# Designing a minibinder against the Smg homolog

The target was the protein Smg homolog from Pseudomonadota, possibly a single domain of it.

Target sequence: MKQHMMDVLVYVFENYMTEQYNLKKSGHRQLIINGLQQIGFHPGLIEEALLWLQQVSRTSDDLIQQSASGLRYYSQKEQQILGYEGIEFIDYLMAQHILDNHSRELLIDGLLYLKADNIEVDDLQWLALIILFSQPDQEQAFVDLERLLFDPTEIREH

Starting binder: SWKALKRELKAAIEAVIDEASTEREFLRLANQAAADTYEKTDFAELAEDWPAEDGEDGETAVRRSFRRLSVVLRLKALLEWRKRR

Predicted complex (target, then binder):
């Protein structure tokens, strides 16, 4: 069976990051690596997933240099990866204030890091969740995303 | 224990995959399964062994962990339910 970085990320969140584990602590990181290897994930895939996740947990001033107007023009490569549906989903989350410029850029960078041929909306939902989960000042955005994904009254209006 | 709670929550949410006929029904049932598990959980007991971050109450921390786990499990189950359709 072919392994994907998203499978590693979802496993890590389900089994470790919803608990008291902290990737910044070397003992915790090694326990997570050992558990992932015991499940059968390849060490290279584990390294890529955990490196990306650690990077997401940091605040970066460099991302502030992206379009300050709130308008975002997608490159040809980004459009190819995201497709119409992906861009529409990201723009919707921006309009709902669930993503801000920083988290949007982390999400797009995560998609590029996945190196997948075709990105599904499911992958975008997971990455948005993981990014907001990992960001220290995004608790309200996380709650808003939870409501968007799971509130049956939000989905239907006739 | 946390491990037992996690197993119970996962089983309750996953059972909804076979039960629900529509996405609205899935969401209602999955949300209810999570809420029922939350309401019967003794978070004060779980917090006794829960490492707390500086300045944060242990019970608050474990309740947050439960909510986050619930979101992960519900999304997994929703995507599995959608795939089976």
């Amino acid at each position: 069976m072919k392994q994907h970085m998203m499978d590693v990320l979802v496993y890590v969140f389900e089994n470790y990051m919803t608990e008291q584990y902290n990737l910044k602590k070397s003992g915790h990181r090694q326990l997570i690596i050992n558990g992932l290897q015991q499940i059968g994930f390849h060490p290279g895939l584990i390294e890529e997933a955990l490196l990306w996740l650690q990077q997401v947990s940091r605040t970066s001033d460099d991302l502030i240099q992206q379009s300050a107007s709130g308008l975002r023009y997608y490159s040809q490569k980004e459009q190819q990866i995201l497709g119409y549906e992906g861009i529409e989903f990201i723009d919707y989350l921006m309009a709902q204030h669930i993503l801000d410029n920083h988290s949007r850029e982390l999400l797009i960078d995560g998609l590029l890091y996945l190196k997948a041929d075709n990105i599904e909306v499911d992958d975008l939902q997971w990455l948005a969740l993981i990014i907001l989960f990992s960001q220290p000042d995004q608790e309200q955005a996380f709650v808003d995303l939870e409501r968007l994904l799971f509130d049956p009254t939000e989905i239907r209006e006739h | 224990s946390w491990k037992a709670l996690k197993r119970e929550l996962k089983a309750a949410i996953e059972a909804v995959i076979d039960e629900a006929s529509t996405e609205r029904e899935f969401l209602r049932l999955a949300n209810q399964a999570a809420a029922d598990t939350y309401e019967k959980t003794d978070f004060a007991e779980l917090a006794e062994d829960w490492p707390a971050e500086d300045g944060e109450d242990g019970e608050t921390a474990v309740r947050r962990s439960f909510r986050r786990l619930s979101v992960v499990l519900r999304l997994k189950a929703l995507l599995e339910w959608r795939k089976r359709r």

All structures and binding outcomes here were computed, and none was checked by experiment.

## Round 1: R24L and P51E

The starting binder, the first template, received R to L at position 24 in helix 2 and P to E at position 51 in a loop. The old residues only grazed target P152 and Q20, respectively. With both changes present, the predicted hold on the target stayed about the same. L24 rested against P152 and the E51 backbone hydrogen-bonded to Q20, but neither change was kept.

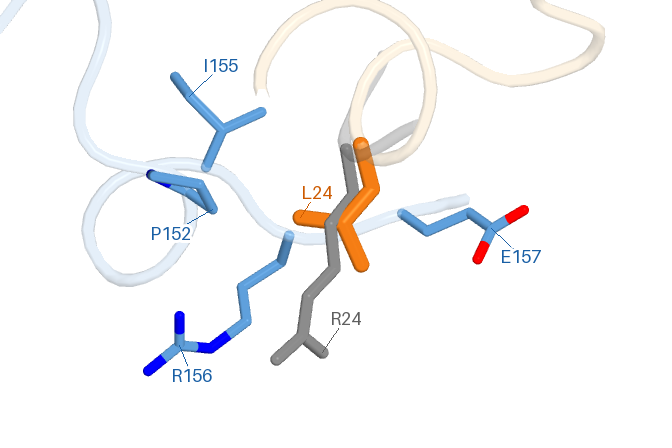
R to L at binder position 24 near target P152 and I155, with the old side chain gray, the new one orange and target residues blue. Here and below, any dashes link polar atoms that lie close in one sampled model; the text follows the consensus of the predictions, so the two can differ.

## Round 2: R68M and L75E

Helix 4 received R to M at position 68 and L to E at position 75. R68 had contacted target F133 and F142 and formed a salt bridge with E139, while L75 lay against target W126 and F150. Judged against the template, the pair left predicted binding about level. M68 traded the salt bridge for target F13 and T18, while E75 brought negative charge near target D122. A gain and a penalty may have cancelled, and the template stayed.

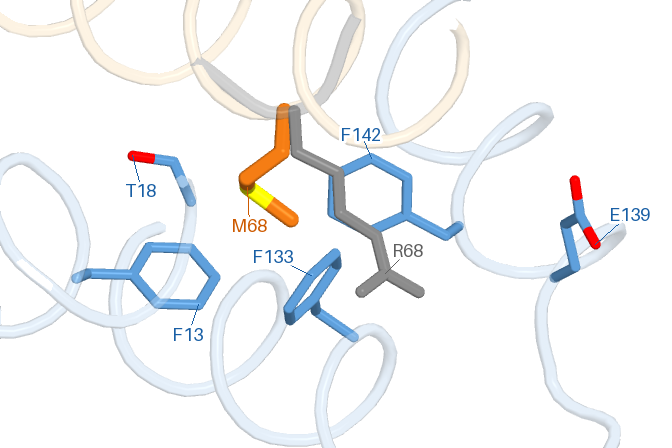
R to M at binder position 68, with target F13, T18, F133, E139 and F142.

## Round 3: L69Q

The change was L to Q at position 69 in helix 4, where leucine touched target T18. The variant showed essentially unchanged predicted binding and was set aside. Q69 hydrogen-bonded to target T18 and the E14 backbone, perhaps only repaying the cost of taking its amide out of water.

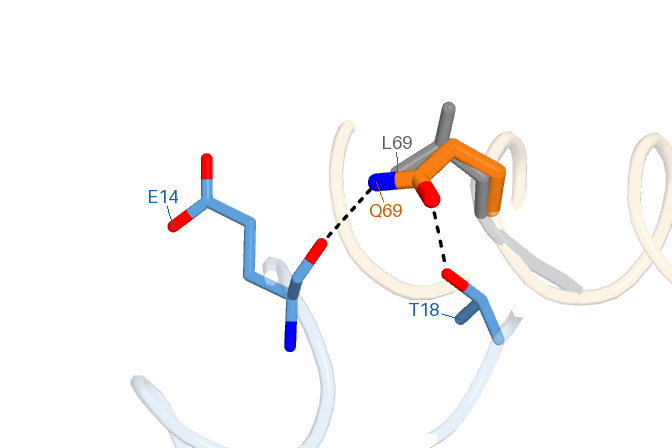
L to Q at binder position 69, with target E14 and T18.

## Round 4: L75A

L to A at position 75 shortened the side chain lying against target W126 and F150. Predicted binding went down, and leucine stayed. A75 still reached both rings but presumably covered them less well than leucine or the earlier glutamate.

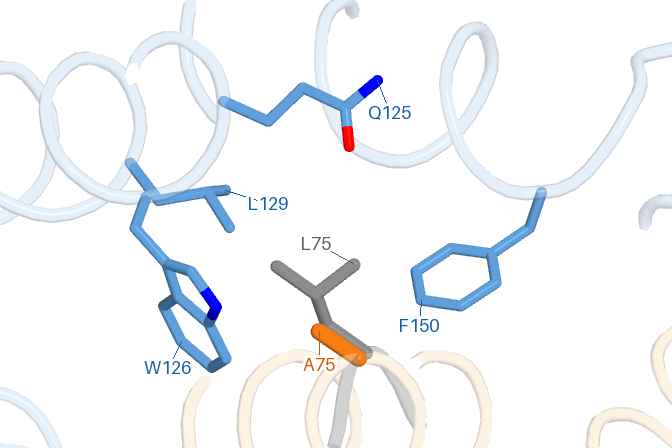
L to A at binder position 75, with target W126, L129 and F150.

## Round 5: R24K and L73V

R to K at position 24 came with L to V at position 73 in helix 4. R24 had skimmed target P152, and L73 had touched target E14. Expected affinity stayed put. K24 met target P152 and I155, while V73 had no lasting contact. Neither was adopted.

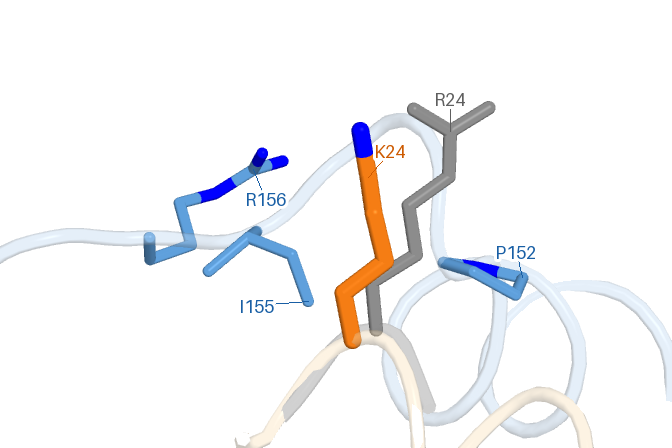
R to K at binder position 24, with target P152, I155 and R156.

## Round 6: R24K

R to K at position 24 was then made alone, again replacing the arginine beside target P152. With lysine present, the modelled grip held steady, so the template stood. K24 again reached target P152 and I155, suggesting that this extra contact, and the loss of L73 before, mattered little.

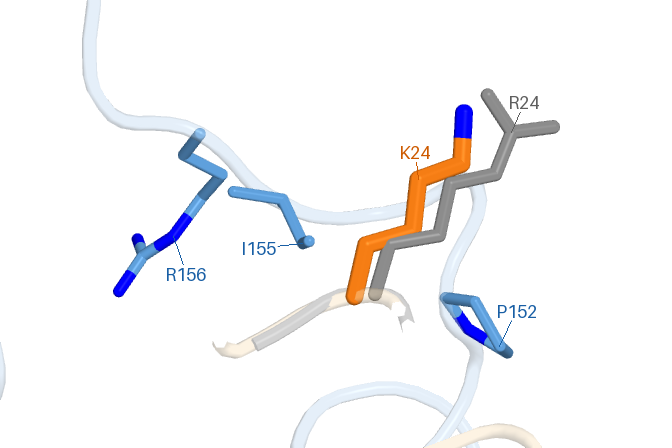
R to K at binder position 24, near target P152 and I155.

## Round 7: R74L

R to L at position 74 in helix 4 replaced a residue that formed a salt bridge with target E146 and leaned on F150. Against the template, it conferred much weaker predicted binding and was dropped. L74 made no stable contact, and the binder shifted on the target. Arginine's charge and reach probably helped fix its placement.

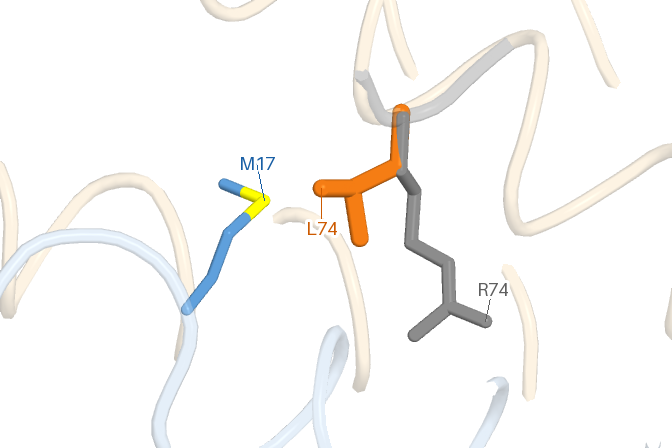
R to L at binder position 74, with target M17 and the old binder overlaid on the new pose.

## Round 8: L27W

L to W at position 27 in helix 2 enlarged a side chain nestled among target F150, P152 and I155. The variant showed sharply reduced predicted binding and was discarded. The binder moved, putting W27 against target T18 and breaking the contacts of binder W2, W50 and S65 with target E19 and T18. The indole was probably too bulky for the original site.

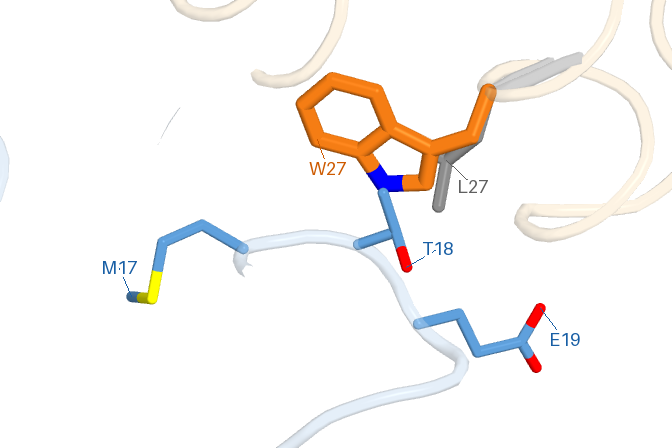
L to W at binder position 27, with target M17, T18 and E19 and the old binder overlaid on the new pose.

## Round 9: R67Y

The change was R to Y at position 67 in helix 4, where arginine only brushed target E146. Predicted binding went up, and this became the template. Y67 lay against target F142, V143 and E146 and hydrogen-bonded to E146, while binder R82 gained polar contacts with target D122 and Q125. Tyrosine likely suited a patch offering both nonpolar surface and a carboxylate.

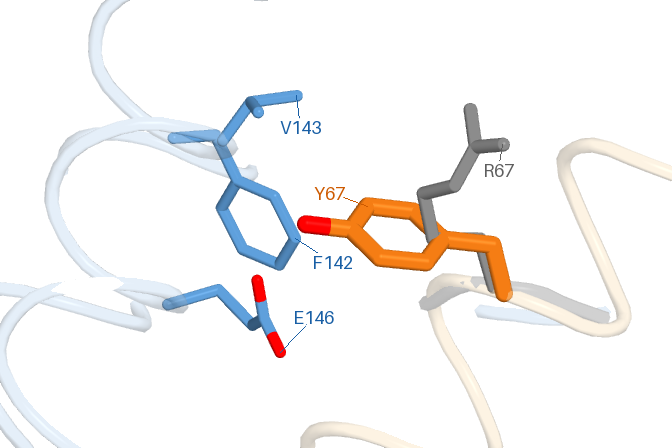
R to Y at binder position 67, with target F142, V143 and E146.

## Round 10: R24M and R74Q

R to M at position 24 was paired with R to Q at position 74. In this template, R24 touched target P152 and hydrogen-bonded to its backbone, and R74 still engaged target E146 and F150. Expected affinity fell steeply, and both arginines stayed. M24 and Q74 kept contact with P152 and F150 but lost the polar bonds, and binder N31 lost its bond to the target F150 backbone. Round 7 made the missing salt bridge the likelier cause, though the pair was not separated.

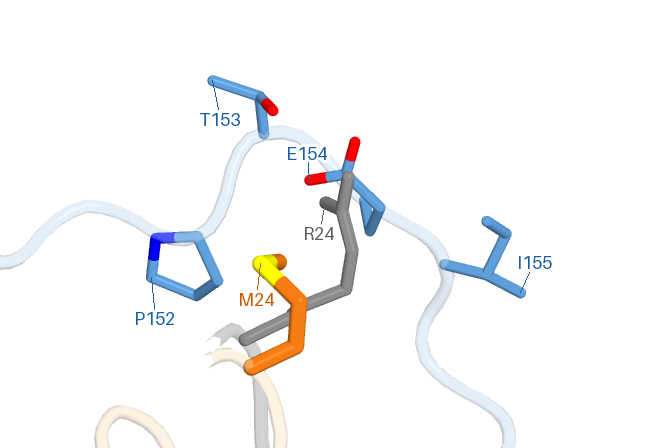
R to M at binder position 24, with target P152, T153, E154 and I155.

## Round 11: N31M

N to M at position 31 in helix 2 replaced an amide hydrogen-bonded to the target F150 backbone. With methionine present, the predicted hold loosened, so asparagine remained. M31 hardly reached F150 and could not donate that bond, which probably explained the decline.

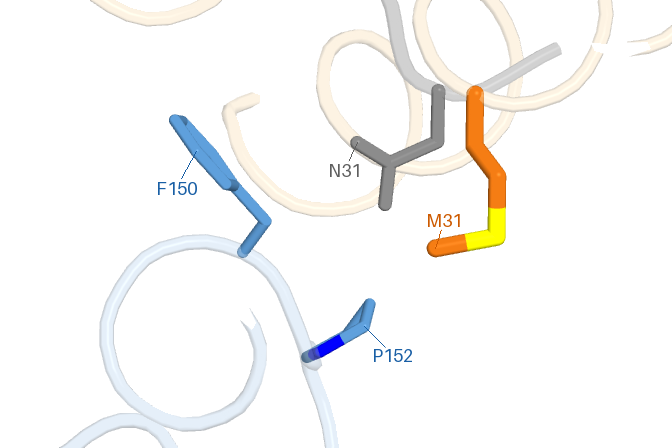
N to M at binder position 31, with target F150 and P152.

## Round 12: Y67H

Y to H at position 67 exchanged the ring contacting target F142, V143 and E146. Compared with the template, it gave diminished predicted binding and was not kept. H67 retained the E146 hydrogen bond but missed V143, suggesting that tyrosine's larger surface mattered.

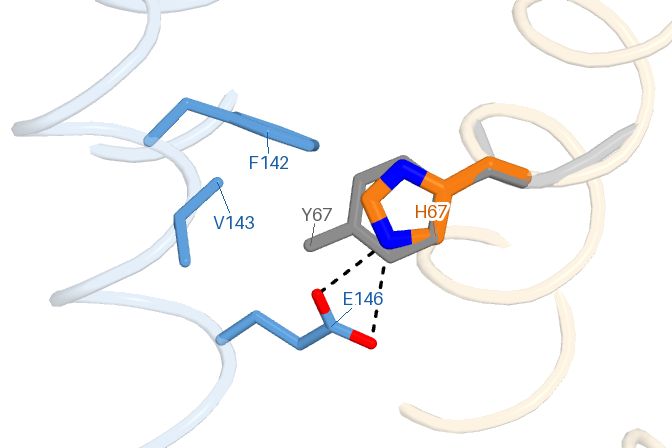
Y to H at binder position 67, with target F142, V143 and E146.

## Round 13: V72T

V to T at position 72 in helix 4 altered a residue touching target E14 and W126. The variant showed reduced predicted binding, and valine stayed. T72 added target F13, but binder Y67 lost its hydrogen bond to target E146. A hydroxyl was probably unfavorable between the aromatic rings.

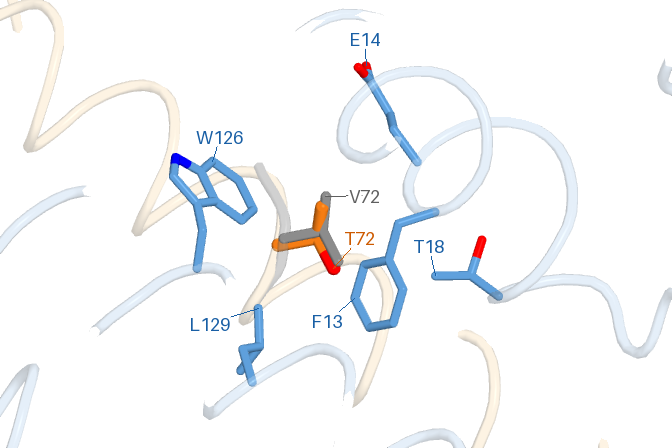
V to T at binder position 72, with target F13, E14 and W126.

## Round 14: R24I

R to I at position 24 replaced the arginine bonded to the target P152 backbone. Predicted binding was flat, and the template stood. I24 touched target I155 instead, so that bond appeared dispensable.

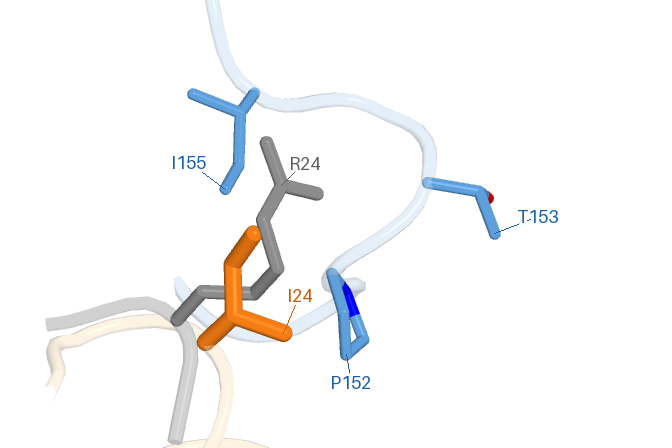
R to I at binder position 24, with target P152, T153 and I155.

## Round 15: V72I and L79Q

Helix 4 received V to I at position 72 and L to Q at position 79. V72 had contacted target E14 and W126, and L79 target D122 and W126. Expected affinity increased, and both changes entered the template. I72 reached target F13 as threonine had, but without a hydroxyl. Q79 kept leucine's contacts and hydrogen-bonded to target Q125 and W126. Either or both could have been responsible.

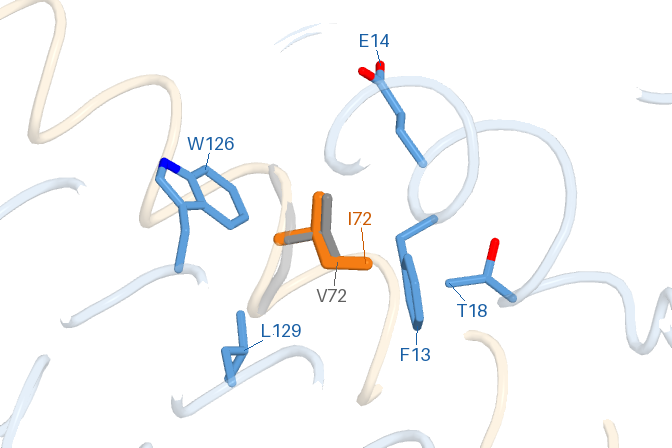
V to I at binder position 72, with target F13, E14 and W126.

## Round 16: R68V

R to V at position 68 replaced an arginine that touched target F133 and F142 but no longer paired with E139. With valine present, the predicted hold tightened, and the change was carried forward. V68 contacted target F13, T18, F133 and F142, a largely aromatic cluster that likely preferred a nonpolar partner. Methionine had reached the same residues in round 2, where the accompanying E75 may have masked a benefit.

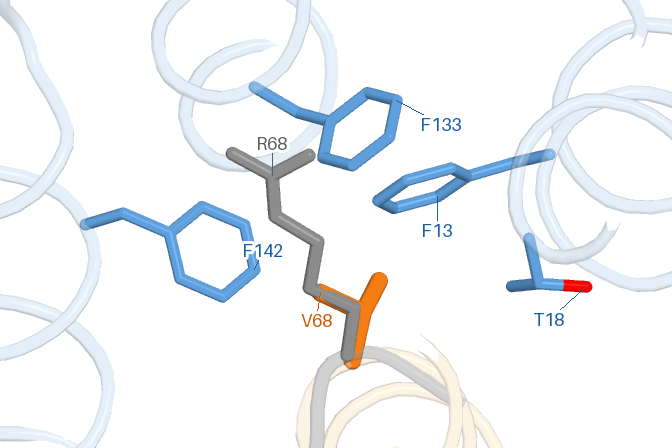
R to V at binder position 68, with target F13, T18, F133 and F142.

## Round 17: E56G

E to G at position 56 removed a loop side chain in slight contact with target Q20. Judged against the template, it made little difference to predicted binding and was not adopted. G56 had no persistent contact, consistent with a peripheral position.

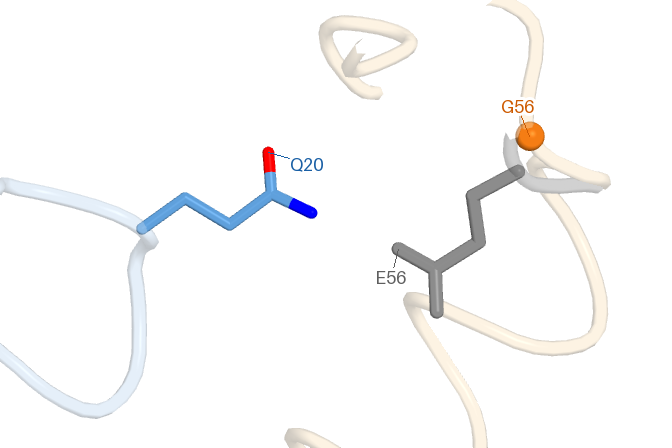
E to G at binder position 56, with target Q20.

## The resulting design

The best design was the round 16 template, carrying Y67, V68, I72 and Q79. Its interface was confidently modelled, and its predicted binding far exceeded that of the starting binder.

Final binder: SWKALKRELKAAIEAVIDEASTEREFLRLANQAAADTYEKTDFAELAEDWPAEDGEDGETAVRRSFYVLSVILRLKALQEWRKRR

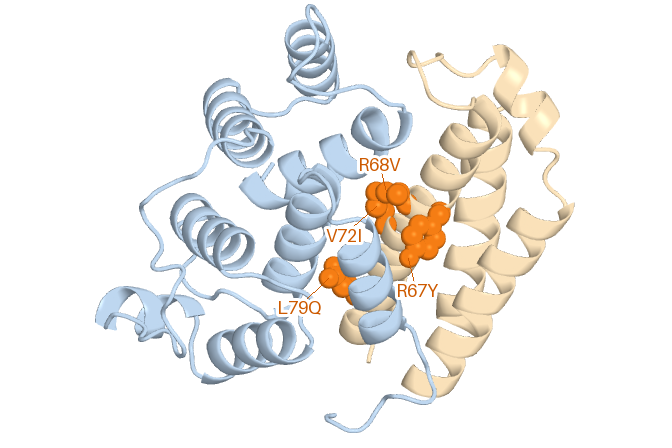
The final complex, with the target pale blue, the binder pale orange and side chains differing from the start as orange spheres.

## What the predictions favored

Binder helix 4 carried most of the interface. The predictions favored nonpolar side chains against the target's aromatics: valine at 68 by F13, F133 and F142, isoleucine or valine at 72 by F13 and W126, and leucine at 75 by W126 and F150. Target E146 was best served by tyrosine at 67 and arginine at 74. Glutamine at 79 was favored together with I72.

On binder helix 2, the predictions preferred leucine at 27 and asparagine at 31 around target F150. Positions 24, 51, 56, 69 and 73 appeared tolerant of the changes tried. They argued against losing R74 or the N31 hydrogen bond, adding bulk at 27, placing a hydroxyl at 72, and shrinking to histidine at 67 or alanine at 75.